Nanobody design against a DUF488 domain-containing protein

An arginine on a target loop stands out at this site, meeting both CDR1 and CDR3 of the starting nanobody. The target, a DUF488 domain-containing protein, presents further arginines nearby, along with a helix bearing two threonines. Every structure here is computed, and every change in binding is a prediction rather than a measurement.

Target sequence: MVRIKRMYDPPEPGDGRRLLTDRLWPRGMTKEAARIDDWIKELAPSTELRTWFGHDPARWDEFKARYKEELQAKADLLAKLRAEAKKGTITLLFAARDTEHNNAVVLKEMLE

Starting nanobody: EVQLVESGGGLVQAGGSLRLSCVASGITIEGEFLAWYRQPPGNERDWVATIEDDETYYADSVKGRFTVSRDNAKNTLYLQMNSLEPEDTATYYCWDDQEEIWGQGTLVTVSS

The predicted pose of the binder on its target:
């Protein structure tokens, strides 16, 4: 099972493996409070794509298409995460304020 | 509490140079994703330059003329603007990606 969750929301037992998929560490979070199991920077969108997107919901459909294209180079890593999600819960963590238009939403689509 | 304050704008002759500053308070900018945007009179806000960690990115219209940098000790983002053209006339804004905030802007006017 794949879940997504904002990094600033409290960890819960049902989160399973907690995976940070942003390129940068969320401000103000300690590693102790975050309780992440892994930080997978390689799955984050490129800086160029993030700059173009600018958190603008009007650009969401094109952002998803371009980000999925970038993720084709990461097929082996995505396959490992899919196998993990079949065995248990993984939770993709993100820092963005928009919970509907962020990289973790796209990753969840790719892993399901 | 979180603020970005731009300064260094003014009137400059075509071919001249200016350095804009963006002082951040309430957040640390080291290693972070920050950007400069500009809004020409009567137009929409356009992306100018981005810095993420030590990597820099530029709009085609400013490549080779503008340089974005940061001073971590002063918690300040800079935009060095050389070979200024009348088309560079705009209010320049600093942007912090994680907080999703703008500064108040600083006006740059380039006269021919």
């Amino acid at each position: 099972m794949v879940r997504i969750k904002r990094m600033y929301d409290p960890p819960e037992p049902g989160d399973g493996r907690r995976l940070l998929t942003d390129r940068l560490w969320p401000r103000g979070m300690t590693k102790e409070a975050a309780r992440i199991d892994d930080w997978i920077k390689e799955l984050a969108p490129s800086t160029e794509l993030r700059t173009w997107f600018g958190h603008d919901p009007a650009r969401w459909d094109e952002f998803k298409a371009r980000y999925k294209e970038e993720l084709q180079a990461k097929a082996d890593l995505l396959a490992k995460l899919r196998a993990e999600a079949k065995k248990g819960t993984i939770t993709l963590l993100f820092a963005a304020r928009d919970t509907e238009h962020n990289n973790a939403v796209v990753l969840k689509e790719m892993l399901e | 509490e979180v603020q970005l304050v731009e300064s260094g704008g003014g009137l400059v002759q075509a071919g001249g140079s200016l350095r804009l500053s963006c002082v951040a308070s309430g957040i640390t900018i080291e290693g972070e994703f920050l950007a400069w945007y500009r809004q020409p009179p009567g137009n929409e806000r356009d992306w100018v330059a981005t810095i993420e960690d030590d990597e820099t990115y530029y709009a085609d219209s400013v490549k080779g003329r503008f340089t974005v940098s940061r001073d971590n000790a002063k918690n300040t983002l800079y935009l060095q603007m050389n070979s200024l053209e009348p088309e560079d006339t705009a209010t320049y804004y600093c942007w912090d990606d994680q907080e999703e905030i703008w500064g108040q802007g600083t006006l740059v006017t380039v006269s021919s």

Numbering is sequential along each chain, not an antibody scheme. Target residues are marked as such, and all others are the nanobody's. Each round is built on and compared with the working design, the best so far.

Round 1 is p.Glu55Asn + p.Glu100Asn. Glu55 in CDR2 has no steady contact, while Glu100 in CDR3 rests against target His55 and Arg97 and hydrogen-bonds to the latter's backbone. Predicted binding is about the same, so the working design stays. Asn100 keeps only target His55, suggesting that a neutral polar residue is tolerable here.

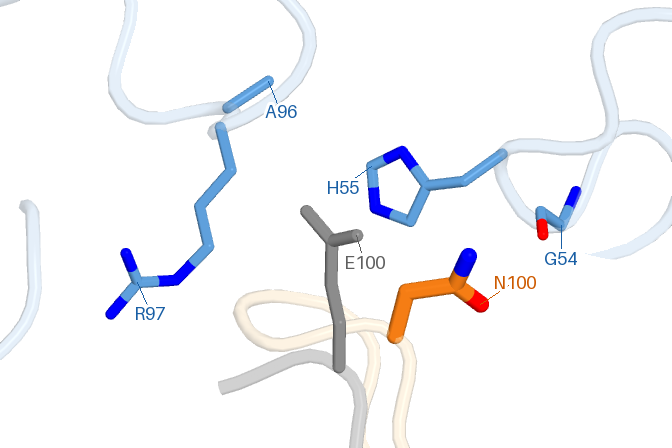
p.Glu100Asn near target His55 and Arg97, with the old side chain gray, the new one orange and target residues blue. Each close-up shows one of several predicted models, with close polar atoms joined by dashes; some don't hold up in repeat predictions, and the text doesn't count them.

Round 2 tries p.Gly31Asn + p.Glu99Lys. Gly31 in CDR1 grazes target Leu24, and Glu99 in CDR3 forms a salt bridge with target Arg97. The variant is predicted to bind much more weakly and cannot be placed reliably. Lysine among arginines may be repelled, though Asn31 could also contribute.

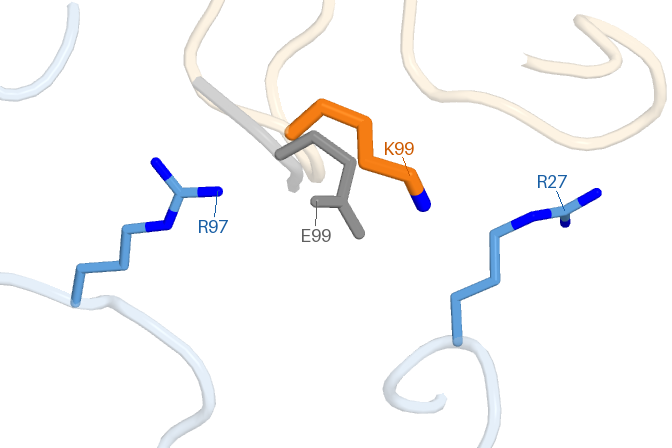
p.Glu99Lys with target Arg27 and Arg97.

Round 3 changes CDR1 with p.Ile27Glu + p.Phe33Tyr. Ile27 lies against target Arg27, and Phe33 against target Thr47, Arg50 and Thr51. The prediction is far weaker binding, with no dependable model of the complex. The added hydroxyl may crowd the helix, but the substitutions cannot be separated.

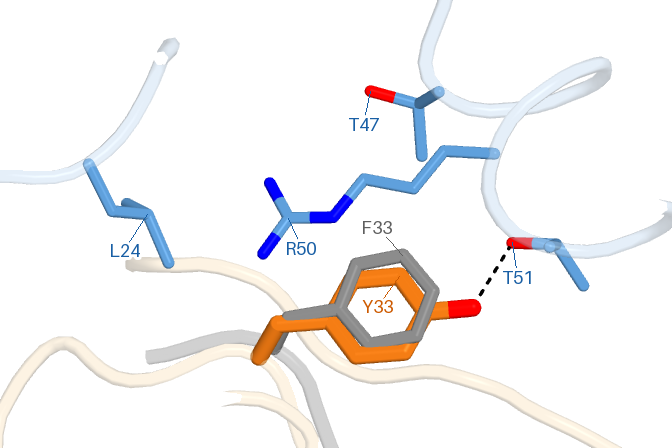
p.Phe33Tyr with target Leu24, Thr47, Arg50 and Thr51.

In round 4, p.Asp96Glu + p.Glu99Val alters CDR3 residues that form salt bridges with target Arg27 and Arg97, respectively. This design is expected to bind much more weakly, and its position is uncertain. Valine cannot pair with arginine, and the longer Glu96 may fit poorly.

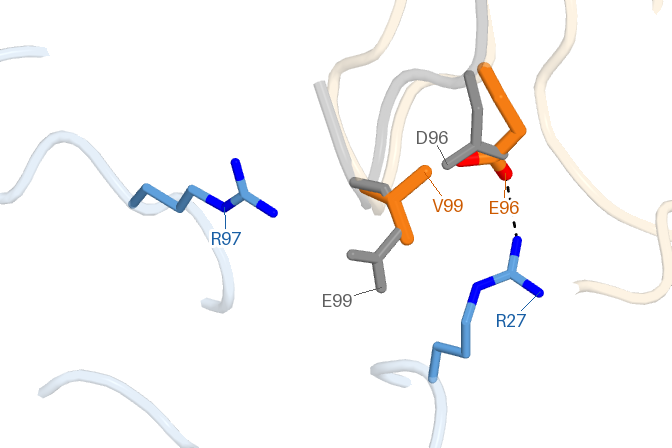
p.Asp96Glu + p.Glu99Val with target Arg27 and Arg97.

Round 5 makes p.Asp97Pro + p.Glu99Asn. Asp97 pairs with target Arg50 and hydrogen-bonds to target His55, while Glu99 pairs with target Arg97. Much weaker binding is predicted, without a trustworthy arrangement. Losing both charges is a plausible cause, and proline may also distort CDR3.

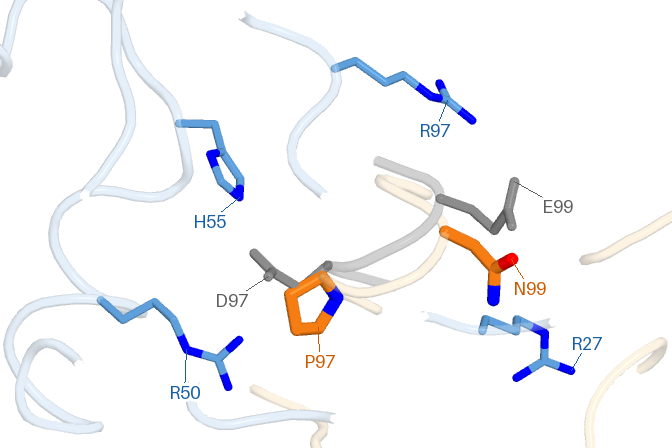
p.Asp97Pro + p.Glu99Asn with target Arg27, Arg50, His55 and Arg97.

Round 6 is p.Phe33Ala, removing the ring that sits against target Thr47, Arg50 and Thr51. The variant is predicted to bind much more tightly and becomes the working design. Ala33 only brushes the target, but the framework gains hydrogen bonds, from Tyr37 to the backbone of target Trp52 and from the Arg45 backbone to target Arg59. Removing bulk probably lets the nanobody settle better against the helix.

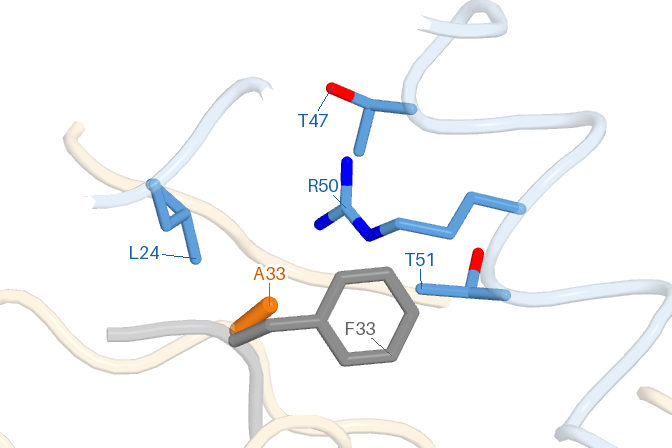
p.Phe33Ala with target Leu24, Thr47, Arg50 and Thr51.

Round 7 combines p.Glu52Asp + p.Gln98Glu. Glu52 in CDR2 bridges target Arg23 and Arg50, touches target Leu24 and hydrogen-bonds to target Thr47. Gln98 in CDR3 meets target Leu24 and the target Trp25 backbone. The pair is predicted to bind far more weakly, and no reliable complex emerges. The shorter aspartate may fit poorly, or Glu98 may put charge in an unsuitable spot.

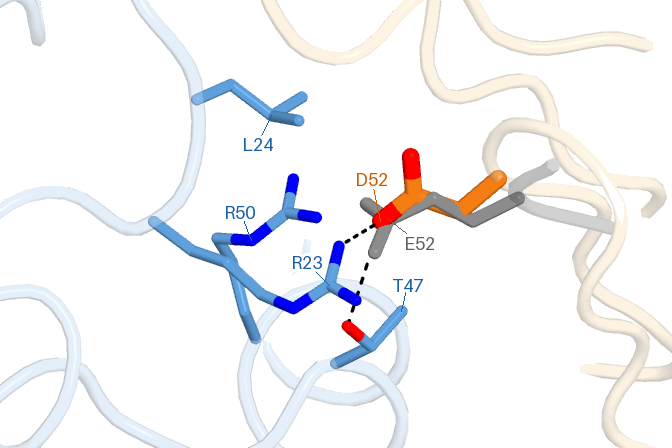
p.Glu52Asp with target Arg23, Leu24, Thr47 and Arg50.

Round 8, p.Glu100Met, replaces the glutamate lying against target His55 and Arg97. Computed binding is much weaker. Met100 retains target His55 but loses target Arg97, including the backbone hydrogen bond. Asn100 lost these too without a clear penalty, in an earlier background, so the problem may be methionine's nonpolar character.

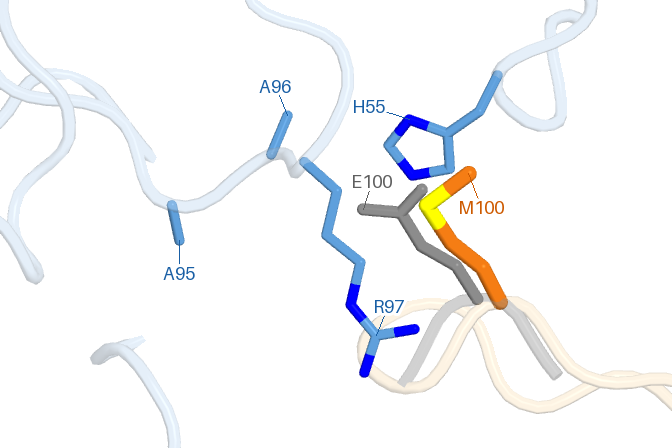
p.Glu100Met with target His55, Ala95, Ala96 and Arg97.

Round 9 tests p.Glu52Thr + p.Ile101Gln. Glu52 bridges target Arg23 and Arg50, while Ile101 in CDR3 makes no lasting contact. The result is predicted to bind much more weakly. Thr52 merely grazes target Thr47 and Gln101 stays unengaged, so the lost salt bridges are the likelier cause.

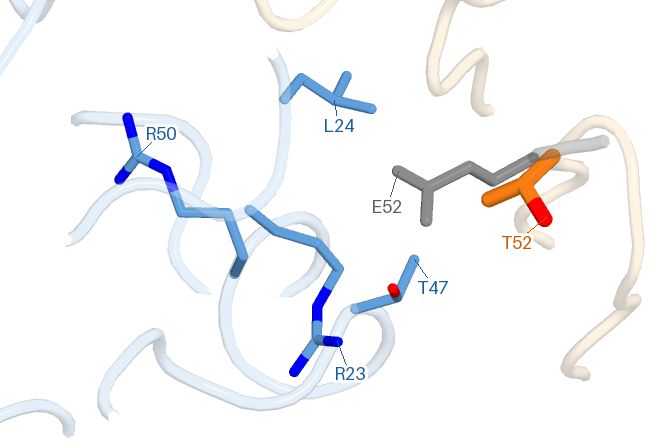
p.Glu52Thr with target Arg23, Leu24, Thr47 and Arg50.

Round 10 brings p.Ile27Asp + p.Thr50Ile. Ile27 now only skims target Arg27, and Thr50 in CDR2 touches and hydrogen-bonds to target Thr51. Tighter binding is predicted, and both substitutions enter the working design. Asp27 forms a salt bridge with target Arg27, while Ile50 and framework Trp47 rest on target Thr51, though the framework hydrogen bonds from round 6 disappear. Either charge pairing or nonpolar packing could account for the gain.

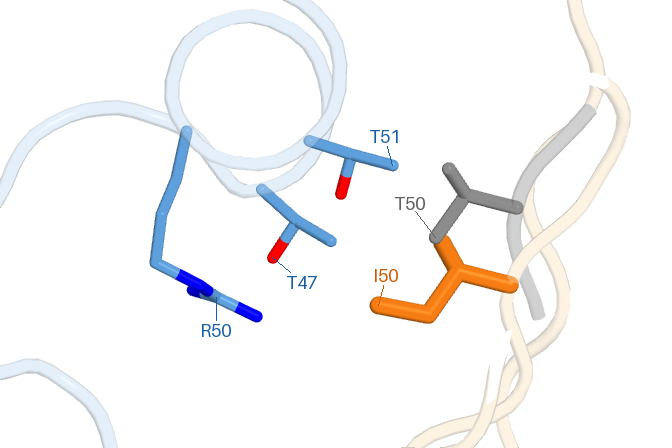
p.Thr50Ile with target Thr47, Arg50 and Thr51.

Round 11 changes CDR2 with p.Glu52Gln + p.Tyr57Glu. Glu52 engages target Leu24, Thr47 and Arg50, and Tyr57 covers target Thr47 and Glu48. The variant is expected to bind far more weakly and has no convincing placement. Glutamine cannot form the salt bridge, and Glu57 may be repelled by target Glu48.

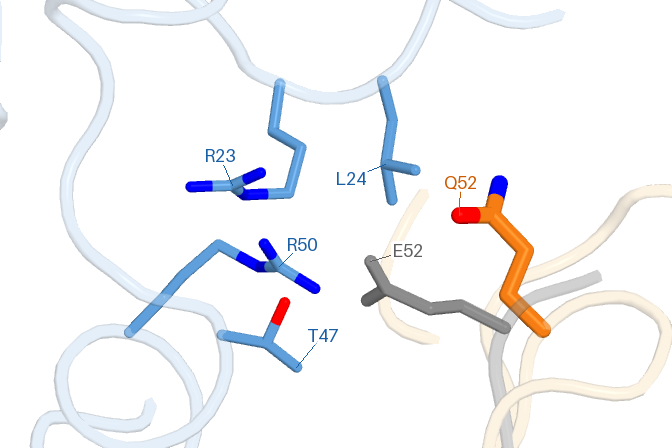
p.Glu52Gln, laid onto the earlier design's pose, with target Arg23, Leu24, Thr47 and Arg50.

Round 12 is p.Thr28Tyr, at a CDR1 residue whose backbone hydrogen-bonds to target Arg27. Predicted binding barely changes, and Thr28 is kept. Tyr28 finds no steady contact, and target Arg27 trades Asp27 for Asp96 and Gln98, an exchange that may roughly balance out.

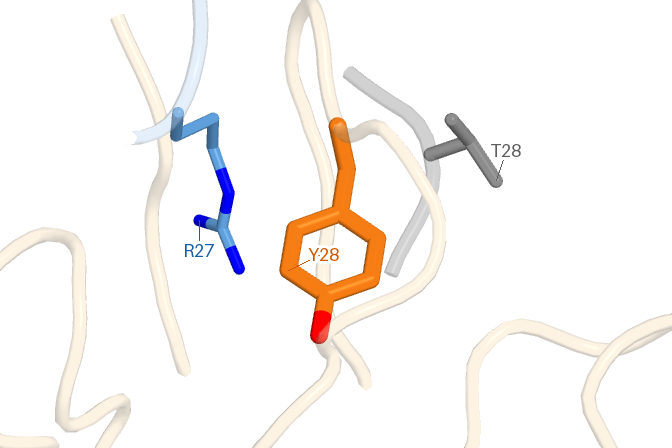
p.Thr28Tyr with target Arg27.

Round 13 pairs p.Glu55Gln + p.Asp97Glu. Glu55 has no stable contact, and Asp97 forms a salt bridge with target Arg50. The variant is predicted to bind more tightly and takes over as the working design. Glu97 keeps the bridge, touches target Leu24 and hydrogen-bonds to target His55, while Gln55 remains free. The longer reach of Glu97 is the likelier explanation, although it is not tested alone.

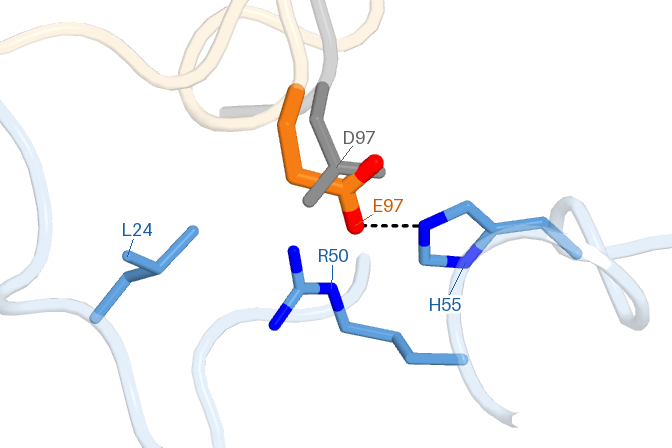
p.Asp97Glu with target Leu24, Arg50 and His55.

In round 14, p.Glu100Val replaces the residue that lies against target Arg97 and hydrogen-bonds to its backbone. The prediction is much weaker binding. Val100 makes only glancing contact with target His55. Together with Met100, this suggests that nonpolar side chains suit the position poorly.

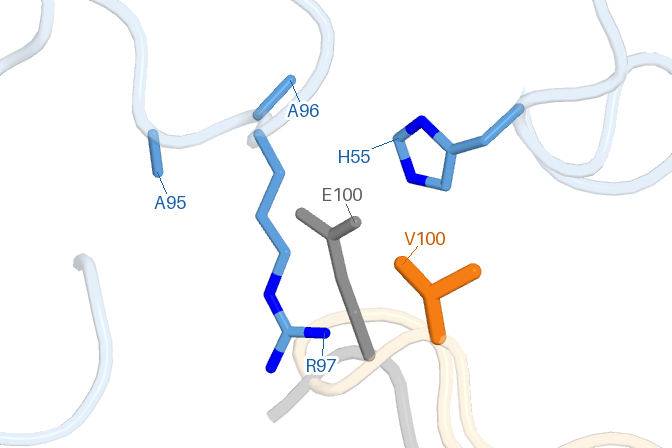
p.Glu100Val with target His55, Ala95, Ala96 and Arg97.

Round 15 is p.Ile50Lys, where isoleucine rests on target Thr47 and Thr51. The variant is predicted to bind far more weakly. Lys50 keeps both contacts and adds a hydrogen bond to target Thr51, but brings its positive charge close to target Arg50. Repulsion probably outweighs the new bond.

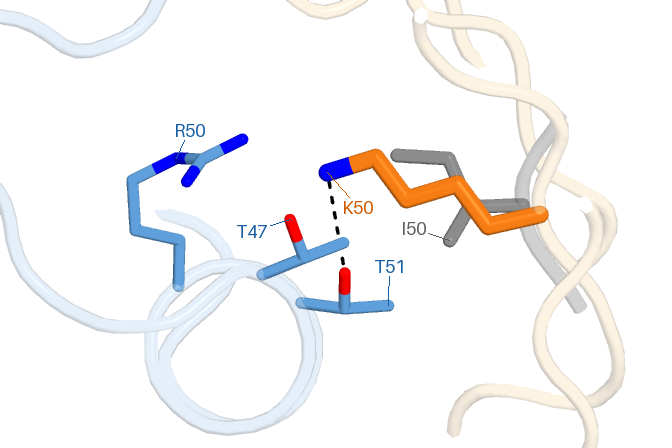
p.Ile50Lys with target Thr47, Arg50 and Thr51.

Round 16 tries p.Thr28Ser + p.Glu52Asp. The Thr28 backbone hydrogen-bonds to target Arg27, and Glu52 contacts target Arg23, Leu24, Thr47 and Arg50. Modelled binding is much weaker. Ser28 keeps its bond and Asp52 keeps both salt bridges, but Asp52 no longer packs against target Arg23 or Leu24, and Glu97 loses target His55. A shorter side chain at 52 may loosen the fit, though these changes only partly explain so large a drop.

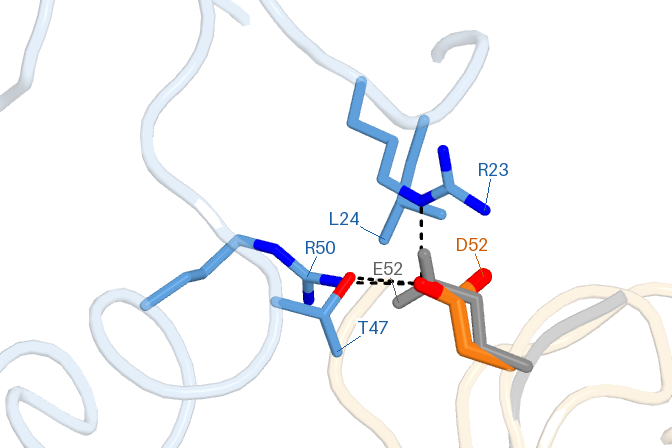
p.Glu52Asp with target Arg23, Leu24, Thr47 and Arg50.

Round 17 makes p.Ala33Phe + p.Glu99Trp. Ala33 touches target Leu24, while Glu99 now pairs with target Arg27 and hydrogen-bonds through its backbone to target Arg97. This design is predicted to bind much more weakly, with no credible arrangement on the target. Restored bulk at 33 is a suspect, given round 6, as is the loss of charge at 99.

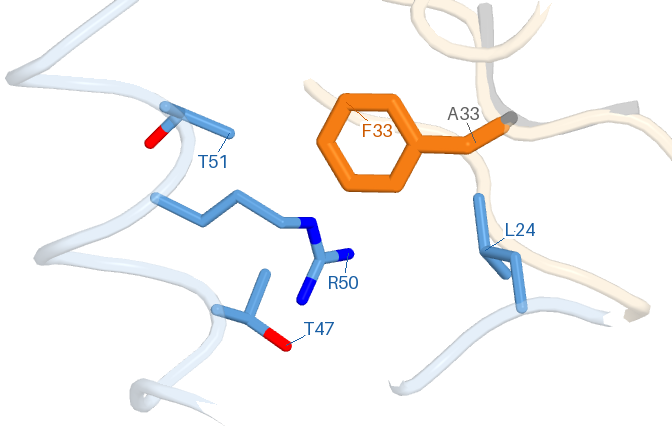
p.Ala33Phe with target Leu24, Thr47, Arg50 and Thr51.

The best design overall is that of round 13, carrying p.Ile27Asp + p.Phe33Ala + p.Thr50Ile + p.Glu55Gln + p.Asp97Glu. It is predicted to bind much more tightly than the starting nanobody, and its interface is modelled with confidence.

Final nanobody: EVQLVESGGGLVQAGGSLRLSCVASGDTIEGEALAWYRQPPGNERDWVAIIEDDQTYYADSVKGRFTVSRDNAKNTLYLQMNSLEPEDTATYYCWDEQEEIWGQGTLVTVSS

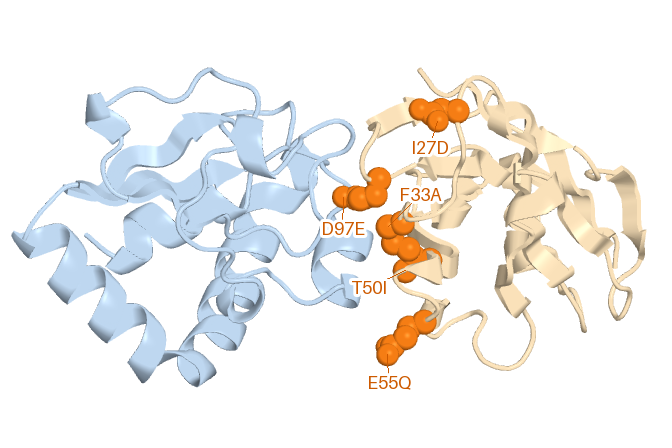
The final complex, with the target pale blue, the nanobody pale orange and side chains that differ from the start as orange spheres.

The predictions favor acidic side chains facing this target's arginines. Glu52 spans target Arg23 and Arg50, Glu97 reaches target Arg50 and His55, and Asp27, Glu32 and Glu99 surround target Arg27. Glutamate's length appears useful at 52 and 97. Every variant replacing Glu52 or Glu99 fares far worse, although each also carries another substitution. Position 100, beside target Arg97, does best with a polar residue.

Against the target helix, the predictions favor a small residue at 33 and an uncharged one such as isoleucine at 50, with Trp47 and Tyr57 supplying aromatic packing. They argue against bulk at 33, positive charge near target Arg50, methionine or valine at 100, and shortening or neutralizing Glu52.